The target is the cell division protein ZapA from Pseudomonadota.

Target sequence: MSEKGALTINLLGREFRVGCPEGEEQQLMASVEYLNRKLRETRDTGKVVGNERIALMVALNIAHEFLQRKPGDSGVDGTAIRRRIASMQENLEAALSADQENLF

Starting minibinder: MSEREEKKKQILKIFIQEIMELLMAIIEEYKKKKADDDDDDDDEEERHFYNLLIILFRLLYELTAEFIPEKMRRRIEEFLKEARS

This is the structural model for those sequences.
């Protein structure tokens, strides 16, 4: 059981139980608030419809942001990952824009 | 279901699988870097991003599991057990 140090959070109207080390509860809740803000902002643009697509767009944006904050040392194959993320973002935005008129 | 909607659903399935693979790769690389680090170069901001990606990965999986082949779902669930432990 993961009851010790677990928090209940809400994302897109769904409840999740996440583990939280002692003393990190405020940091975790700040991250959840940031995530909820990003999810809401993406939903409110009207460019994407559906919780799956909203979460996909936010996931790509956050992953891209994370990799950009550590560009100095490329001990990981970060260049290929960054290129893949950029390609996925472009393809997703193009597909979702077309869907707004023809689907959903 | 119209043929157009079916094609778009297939495209979405492929895209979901690629994103889930990408997120797992990023999380695994961060775990490897932290495990090999002798002076602990990661800061609190990097740790928060890692936690954020794990939470987002779980959210995304819960929303998209029906679009993911069972073989990949088993890999994802095993991956999540390791992250939770």
């Amino acid at each position: 059981m993961s009851e010790k140090g677990a928090l209940t959070i809400n994302l897109l109207g769904r409840e999740f139980r996440v583990g939280c080390p002692e003393g990190e509860e405020q940091q975790l809740m700040a991250s959840v608030e940031y995530l909820n803000r990003k999810l809401r902002e993406t939903r409110d643009t009207g460019k994407v419809v559906g919780n799956e697509r909203i979460a996909l767009m936010v996931a790509l944006n956050i992953a891209h942001e994370f990799l950009q904050r550590k560009p100095g040392d490329s001990g990981v194959d970060g260049t290929a990952i960054r290129r893949r993320i950029a390609s996925m973002q472009e393809n997703l935005e193009a597909a979702l824009s077309a869907d707004q008129e023809n689907l959903f | 279901m119209s043929e157009r909607e079916e094609k778009k659903k297939q495209i979405l399935k492929i895209f979901i699988q690629e994103i889930m693979e990408l997120l797992m790769a990023i999380i695994e690389e961060y775990k490897k870097k932290k495990a090999d680090d002798d002076d602990d170069d990661d800061d609190e901001e990097e740790r928060h991003f890692y936690n954020l990606l794990i939470i987002l990965f779980r959210l995304l999986y819960e929303l998209t599991a029906e679009f993911i082949p069972e073989k990949m779902r088993r890999r994802i669930e095993e991956f999540l057990k390791e992250a939770r432990s």

Every structure and every effect on binding described here is computed, not measured.

The first mutant carries Ile55 to Leu, Leu59 to Asp and Leu60 to Met in the binder; predicted binding is greatly diminished. Originally, Ile55 rests on target Leu35, Leu59 on target Leu11, Phe16 and Leu39, and Leu60 on target Ala55 and Leu56. The mutant cannot be placed reliably, but burying aspartate's charge among hydrophobic residues is a plausible cause. The starting design stays.

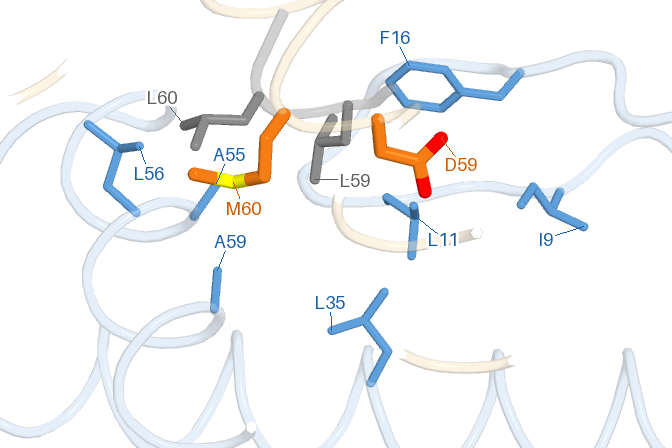
Leu59 to Asp and Leu60 to Met near target Leu11, Phe16 and Leu56, with old side chains gray, new ones orange and target residues blue. Dashes in these pictures mark polar contacts in a single prediction; the text goes by what most predictions agree on, which may be fewer bonds.

In this binder, Ile26 to Leu with His48 to Phe boosts predicted binding. In the first helix, Leu26 keeps target Phe66 and Ile81 and adds Ala63. In the second, position 48 trades a hydrogen bond to target Gln27 for packing against Ala30, Ser31 and Tyr34, plus a backbone hydrogen bond to Ser31. Either gain in packing could help, and both mutations are carried forward.

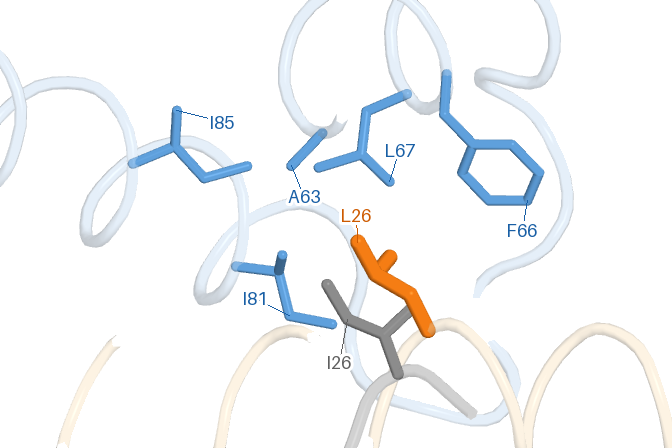
Ile26 to Leu beside target Ala63, Phe66 and Ile81.

Combining Leu52 to Thr, Ile55 to Leu and Arg58 to Met is predicted to favor complex formation. Thr52 still touches target Tyr34 and Ile62 while adding a hydrogen bond to Ser31. Leu55 shifts from target Ile9, Leu11 and Leu35 toward Ser31 and Val32, keeping Leu28. Met58 exchanges a hydrogen bond to the backbone of target Arg17 for nonpolar contact with Phe16 and Val18. All three are kept, their contributions unseparated.

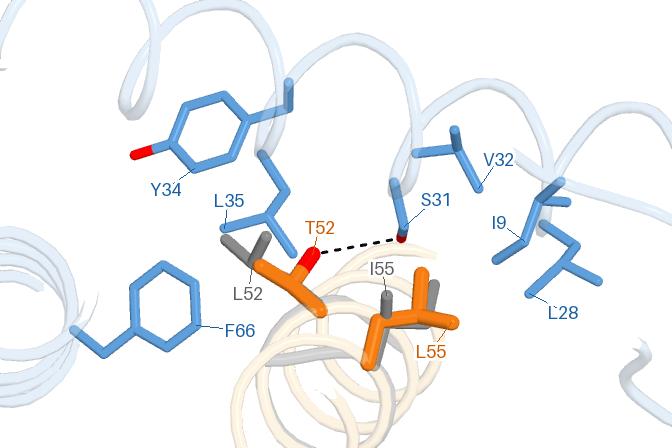
Ile55 to Leu and Leu52 to Thr near target Leu28, Ser31 and Tyr34.

Introduced into the best design so far, Glu44 to Lys, Phe48 to Tyr and Asn51 to Gln are a setback for predicted binding. Tyr48 lacks phenylalanine's contact with target Tyr34 and its backbone bond to Ser31. Gln51 only grazes target Leu28, where asparagine sat snugly, and position 44 contributes little either way. Looser packing may explain the result, and the mutant is dropped.

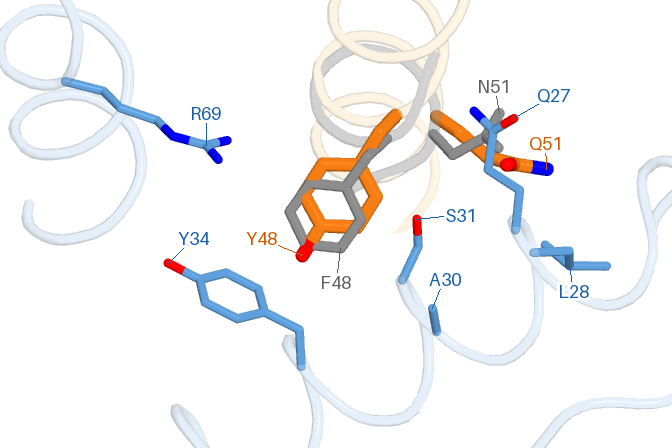
Phe48 to Tyr and Asn51 to Gln near target Gln27, Leu28 and Tyr34.

The next mutant carries Phe15 to Leu, Leu53 to Phe and Arg84 to Asn; predicted binding is enhanced. Leu15 reaches target Met88 and Asn91 as well as Leu92, and the larger Phe53 adds target Ala63 to Phe66. In the binder's third helix, Asn84 gives up a hydrogen bond to the backbone of target Arg17. The added packing seems to outweigh that loss, and all three mutations are kept.

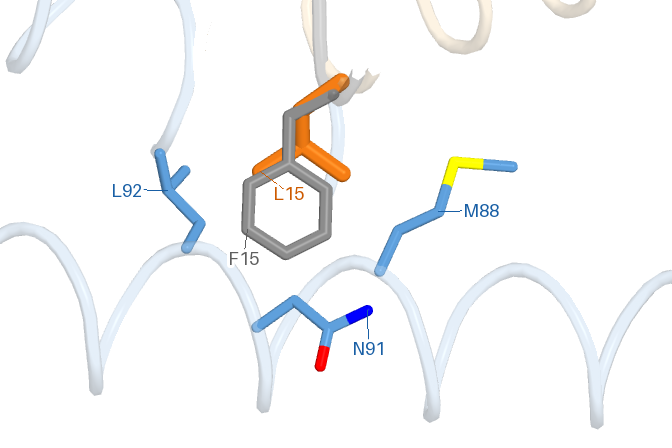
Phe15 to Leu beside target Met88, Asn91 and Leu92.

In this binder, Leu15 to Asn, Lys34 to Val and Leu60 to Pro sharply reduce predicted binding. Asn15 retains only target Leu92, Val34 loses a salt bridge to target Glu24, and Pro60 leaves target Ala55 and Leu56 for Glu52. The binder also shifts position, perhaps because proline, lacking a backbone amide hydrogen, disturbs the second helix. None is kept.

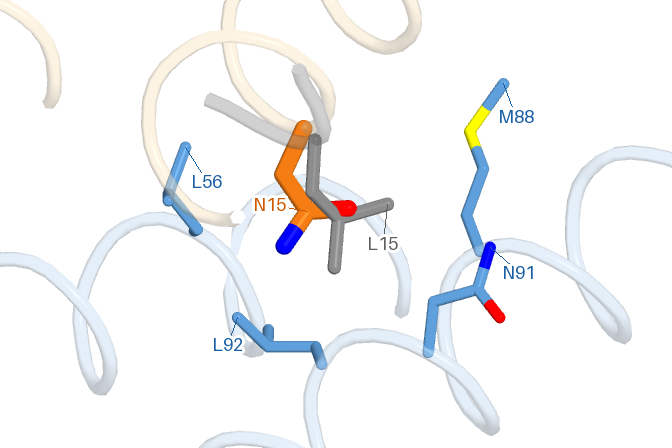
Leu15 to Asn near target Met88, Asn91 and Leu92.

Combining Lys8 to Arg, Asp38 to Ser and Glu44 to Arg is expected to leave complex formation essentially unaffected. Arg8 adds target Ala95 to its Ala98 contact, loop position 38 has no lasting partner either way, and Arg44 merely brushes target Gln27. These positions appear peripheral, and the best design so far stands.

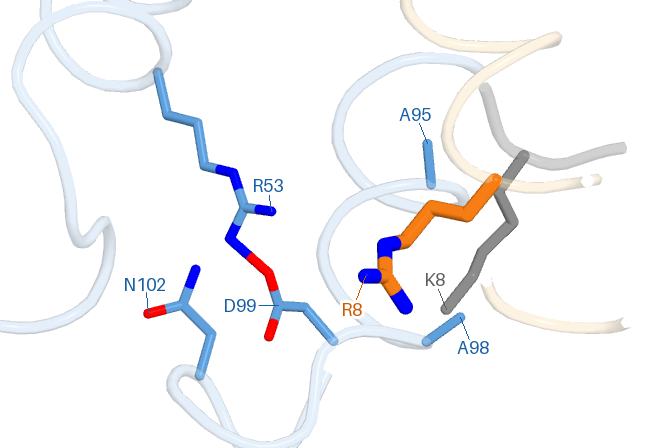
Lys8 to Arg near target Ala95, Ala98 and Asp99.

Introduced together, Glu18 to Gln and Glu46 to Tyr are a setback for modelled binding. Gln18 settles against target Met88, which glutamate only skimmed. Tyr46, however, loses the salt bridge to target Lys70 and finds no replacement. That missing charge pair is the likelier cause, and neither mutation is retained.

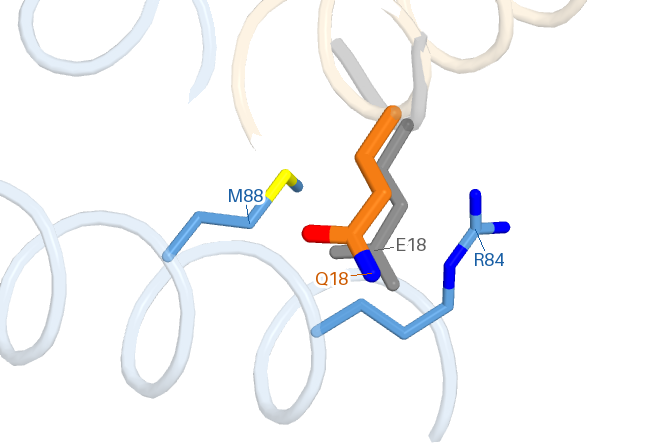
Glu18 to Gln beside target Arg84 and Met88.

Another mutant carries Glu18 to Met, Asp43 to Ser and Met58 to Ile; predicted binding is diminished. Met18 leans on target Met88, but Ser43 forfeits the loop's salt bridge to target Lys70. The shorter, branched Ile58 holds target Phe16 without reaching Val18. Either loss could matter, and the mutant is set aside.

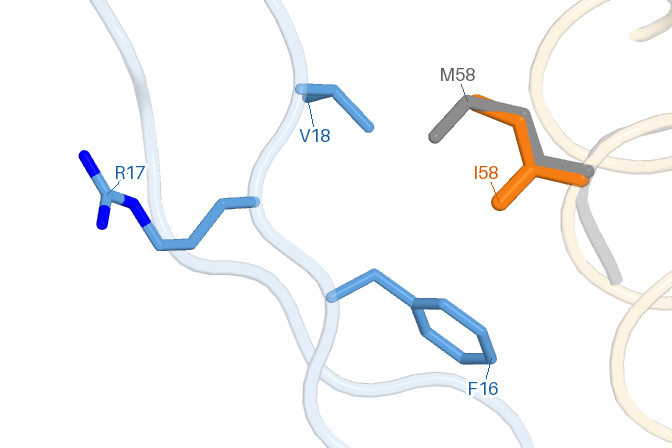
Met58 to Ile beside target Phe16, Arg17 and Val18.

In this binder, Ala25 to Glu with Leu60 to Ile does not appreciably alter predicted binding. Ile60 covers target Ala55 and Leu56 as leucine did, suggesting that a similarly sized aliphatic group suffices. Glu25 gains a salt bridge to target Arg84 with no net benefit, possibly because packing changes elsewhere. Neither is adopted.

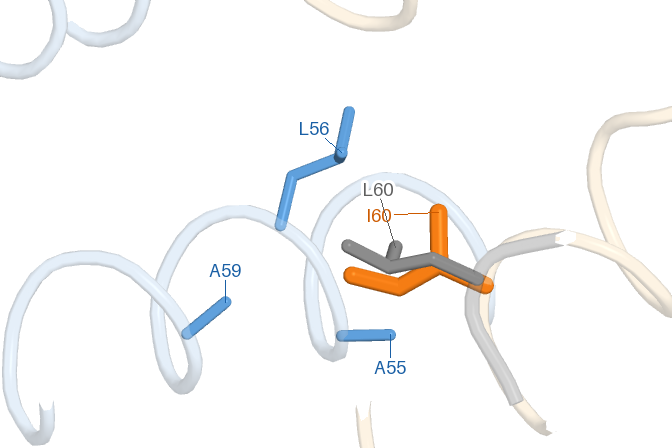
Leu60 to Ile beside target Ala55, Leu56 and Ala59.

Combining Leu55 to Trp, Leu56 to Arg and Leu59 to Tyr is predicted to strongly disfavor complex formation. These leucines cover a hydrophobic stretch, with binder Leu56 against target Leu35, Ala59 and Ile62. No dependable arrangement emerges for the mutant, so its contacts are unknown. Two bulky rings and a charge probably cannot fit there, and the leucines stay.

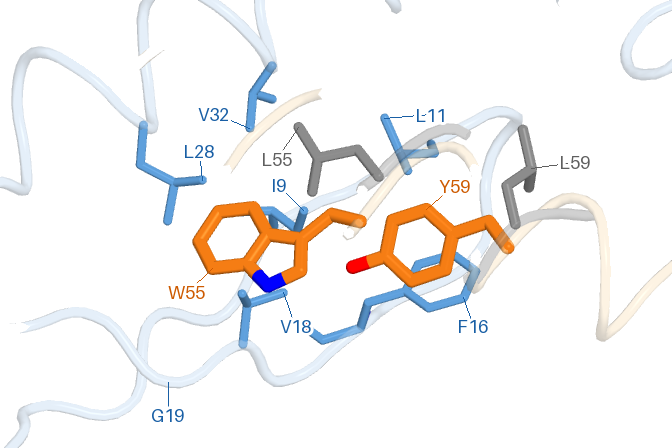
Leu59 to Tyr and Leu55 to Trp, overlaid on the earlier design's pose, near target Leu11, Phe16 and Leu28.

Introduced into this binder, Leu22 to Tyr, Leu59 to Ile and Leu60 to Trp are a major setback for predicted binding. Tyr22 keeps target Ile85 and Met88 and adds Arg84, while Trp60 retains leucine's partners. Ile59 gains target Arg14 but loses Leu12, Leu39 and Ala55. Shape may therefore matter at 59, although crowding by the new rings could also contribute. The mutant is discarded.

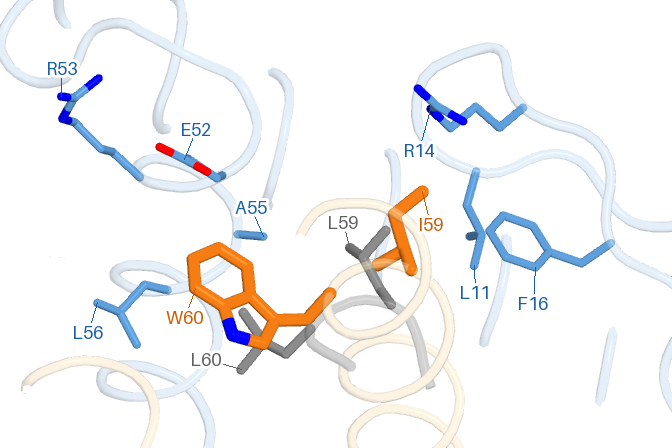
Leu59 to Ile and Leu60 to Trp near target Leu11, Phe16, Ala55 and Leu56.

With Phe49 to Asn, Leu55 to Lys and Ala83 to Thr, predicted binding is greatly diminished. Asn49 loses target Phe66 and Lys70, and Thr83 loses a faint contact with target Lys4. Lys55 leaves target Ser31 and Val32 and pairs with Glu24 as the binder shifts. The new salt bridge apparently cannot replace the lost packing, and none of these is kept.

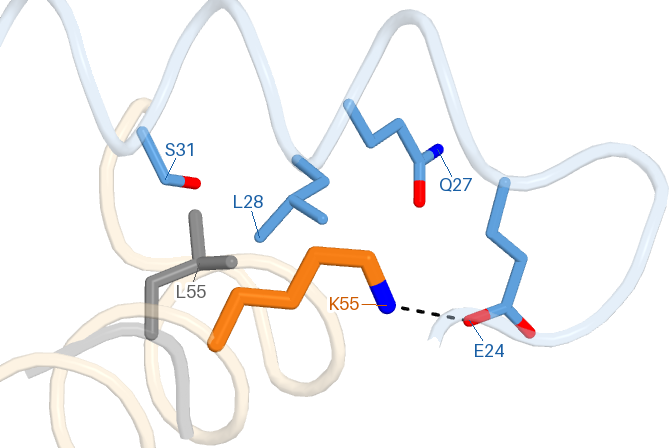
Leu55 to Lys, with the old binder overlaid on the new pose, near target Glu24, Gln27 and Leu28.

In this binder, Lys33 to Leu with Glu62 to Asp leaves predicted binding about the same. Position 33 has no stable target contact in either form. Asp62 preserves the salt bridge to target Arg14 and the contact with Phe16, so a shorter acid seems adequate. The best design so far is unchanged.

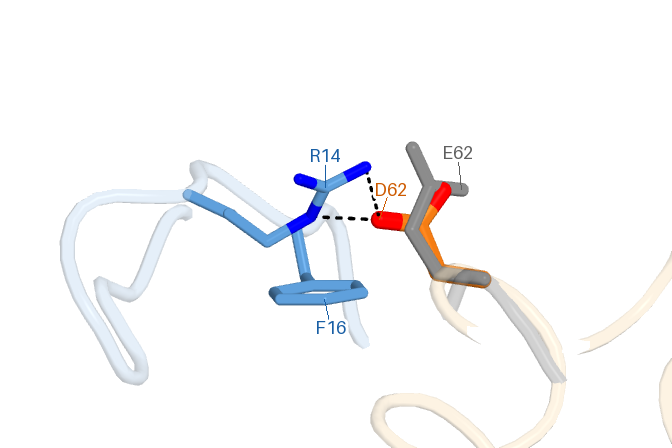
Glu62 to Asp beside target Arg14 and Phe16.

Pairing Leu15 to Pro with Leu59 to Gln is expected to strongly disfavor complex formation. Pro15 loses target Met88 and Asn91 and may distort the first helix. Gln59 loses target Leu12 and Ala55 and puts a polar amide among Leu11, Phe16 and Leu39, whose side chains offer it no hydrogen bonds. Either could be costly, and both are dropped.

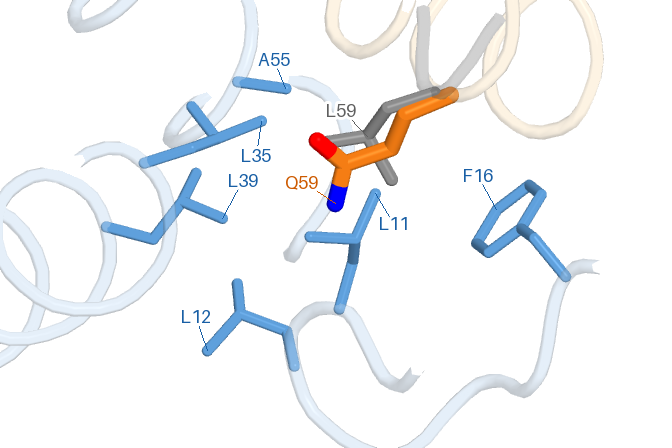
Leu59 to Gln near target Leu11, Phe16 and Leu39.

Introduced together, Leu15 to Tyr, Glu46 to Asp and Thr64 to Gln are a large setback for predicted binding. Tyr15 keeps leucine's partners and hydrogen-bonds to target Asn91. Asp46 retains the salt bridge to target Lys70 with less packing, and Gln64 bonds to the backbone of target Glu52, which threonine only grazed. Packing lost elsewhere was also lost in a neutral mutant, so the contacts do not explain this drop. The mutations are rejected.

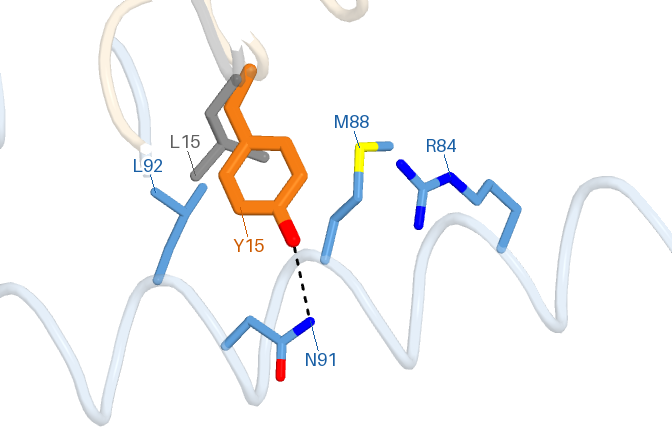
Leu15 to Tyr near target Met88, Asn91 and Leu92.

The best design overall is the fifth mutant, predicted to bind far better than the start, with a confidently modelled interface. It carries Phe15 to Leu, Ile26 to Leu, His48 to Phe, Leu52 to Thr, Leu53 to Phe, Ile55 to Leu, Arg58 to Met and Arg84 to Asn.

Final sequence: MSEREEKKKQILKILIQEIMELLMALIEEYKKKKADDDDDDDDEEERFFYNTFILLFMLLYELTAEFIPEKMRRRIEEFLKEANS

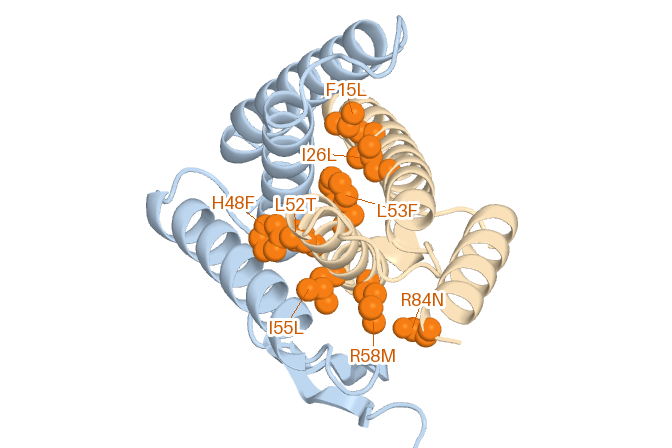
The final complex, with the target pale blue, the binder pale orange and side chains that differ from the start as orange spheres.

Against ZapA, the predictions favor a closely fitted hydrophobic face on the binder's second helix, although grouped mutations make each position's preference an inference. Leucines at 55, 56, 59 and 60 form its core, with isoleucine tolerated at 60. Phenylalanines at 48, 49 and 53 gather around target Phe66, and Met58 reaches target Phe16 and Val18. On the first helix, leucines at 15, 22 and 26 cover target Leu92, Met88, Ile85 and Leu67.

The favored polar groups have specific partners: Thr52 for target Ser31, acids at 43 and 46 for target Lys70, and either acid at 62 for target Arg14. The predictions argue against charges, polar amides or bulky rings in the leucine core, against proline in the contacting helices, and against assuming that an extra hydrogen bond or salt bridge improves a design.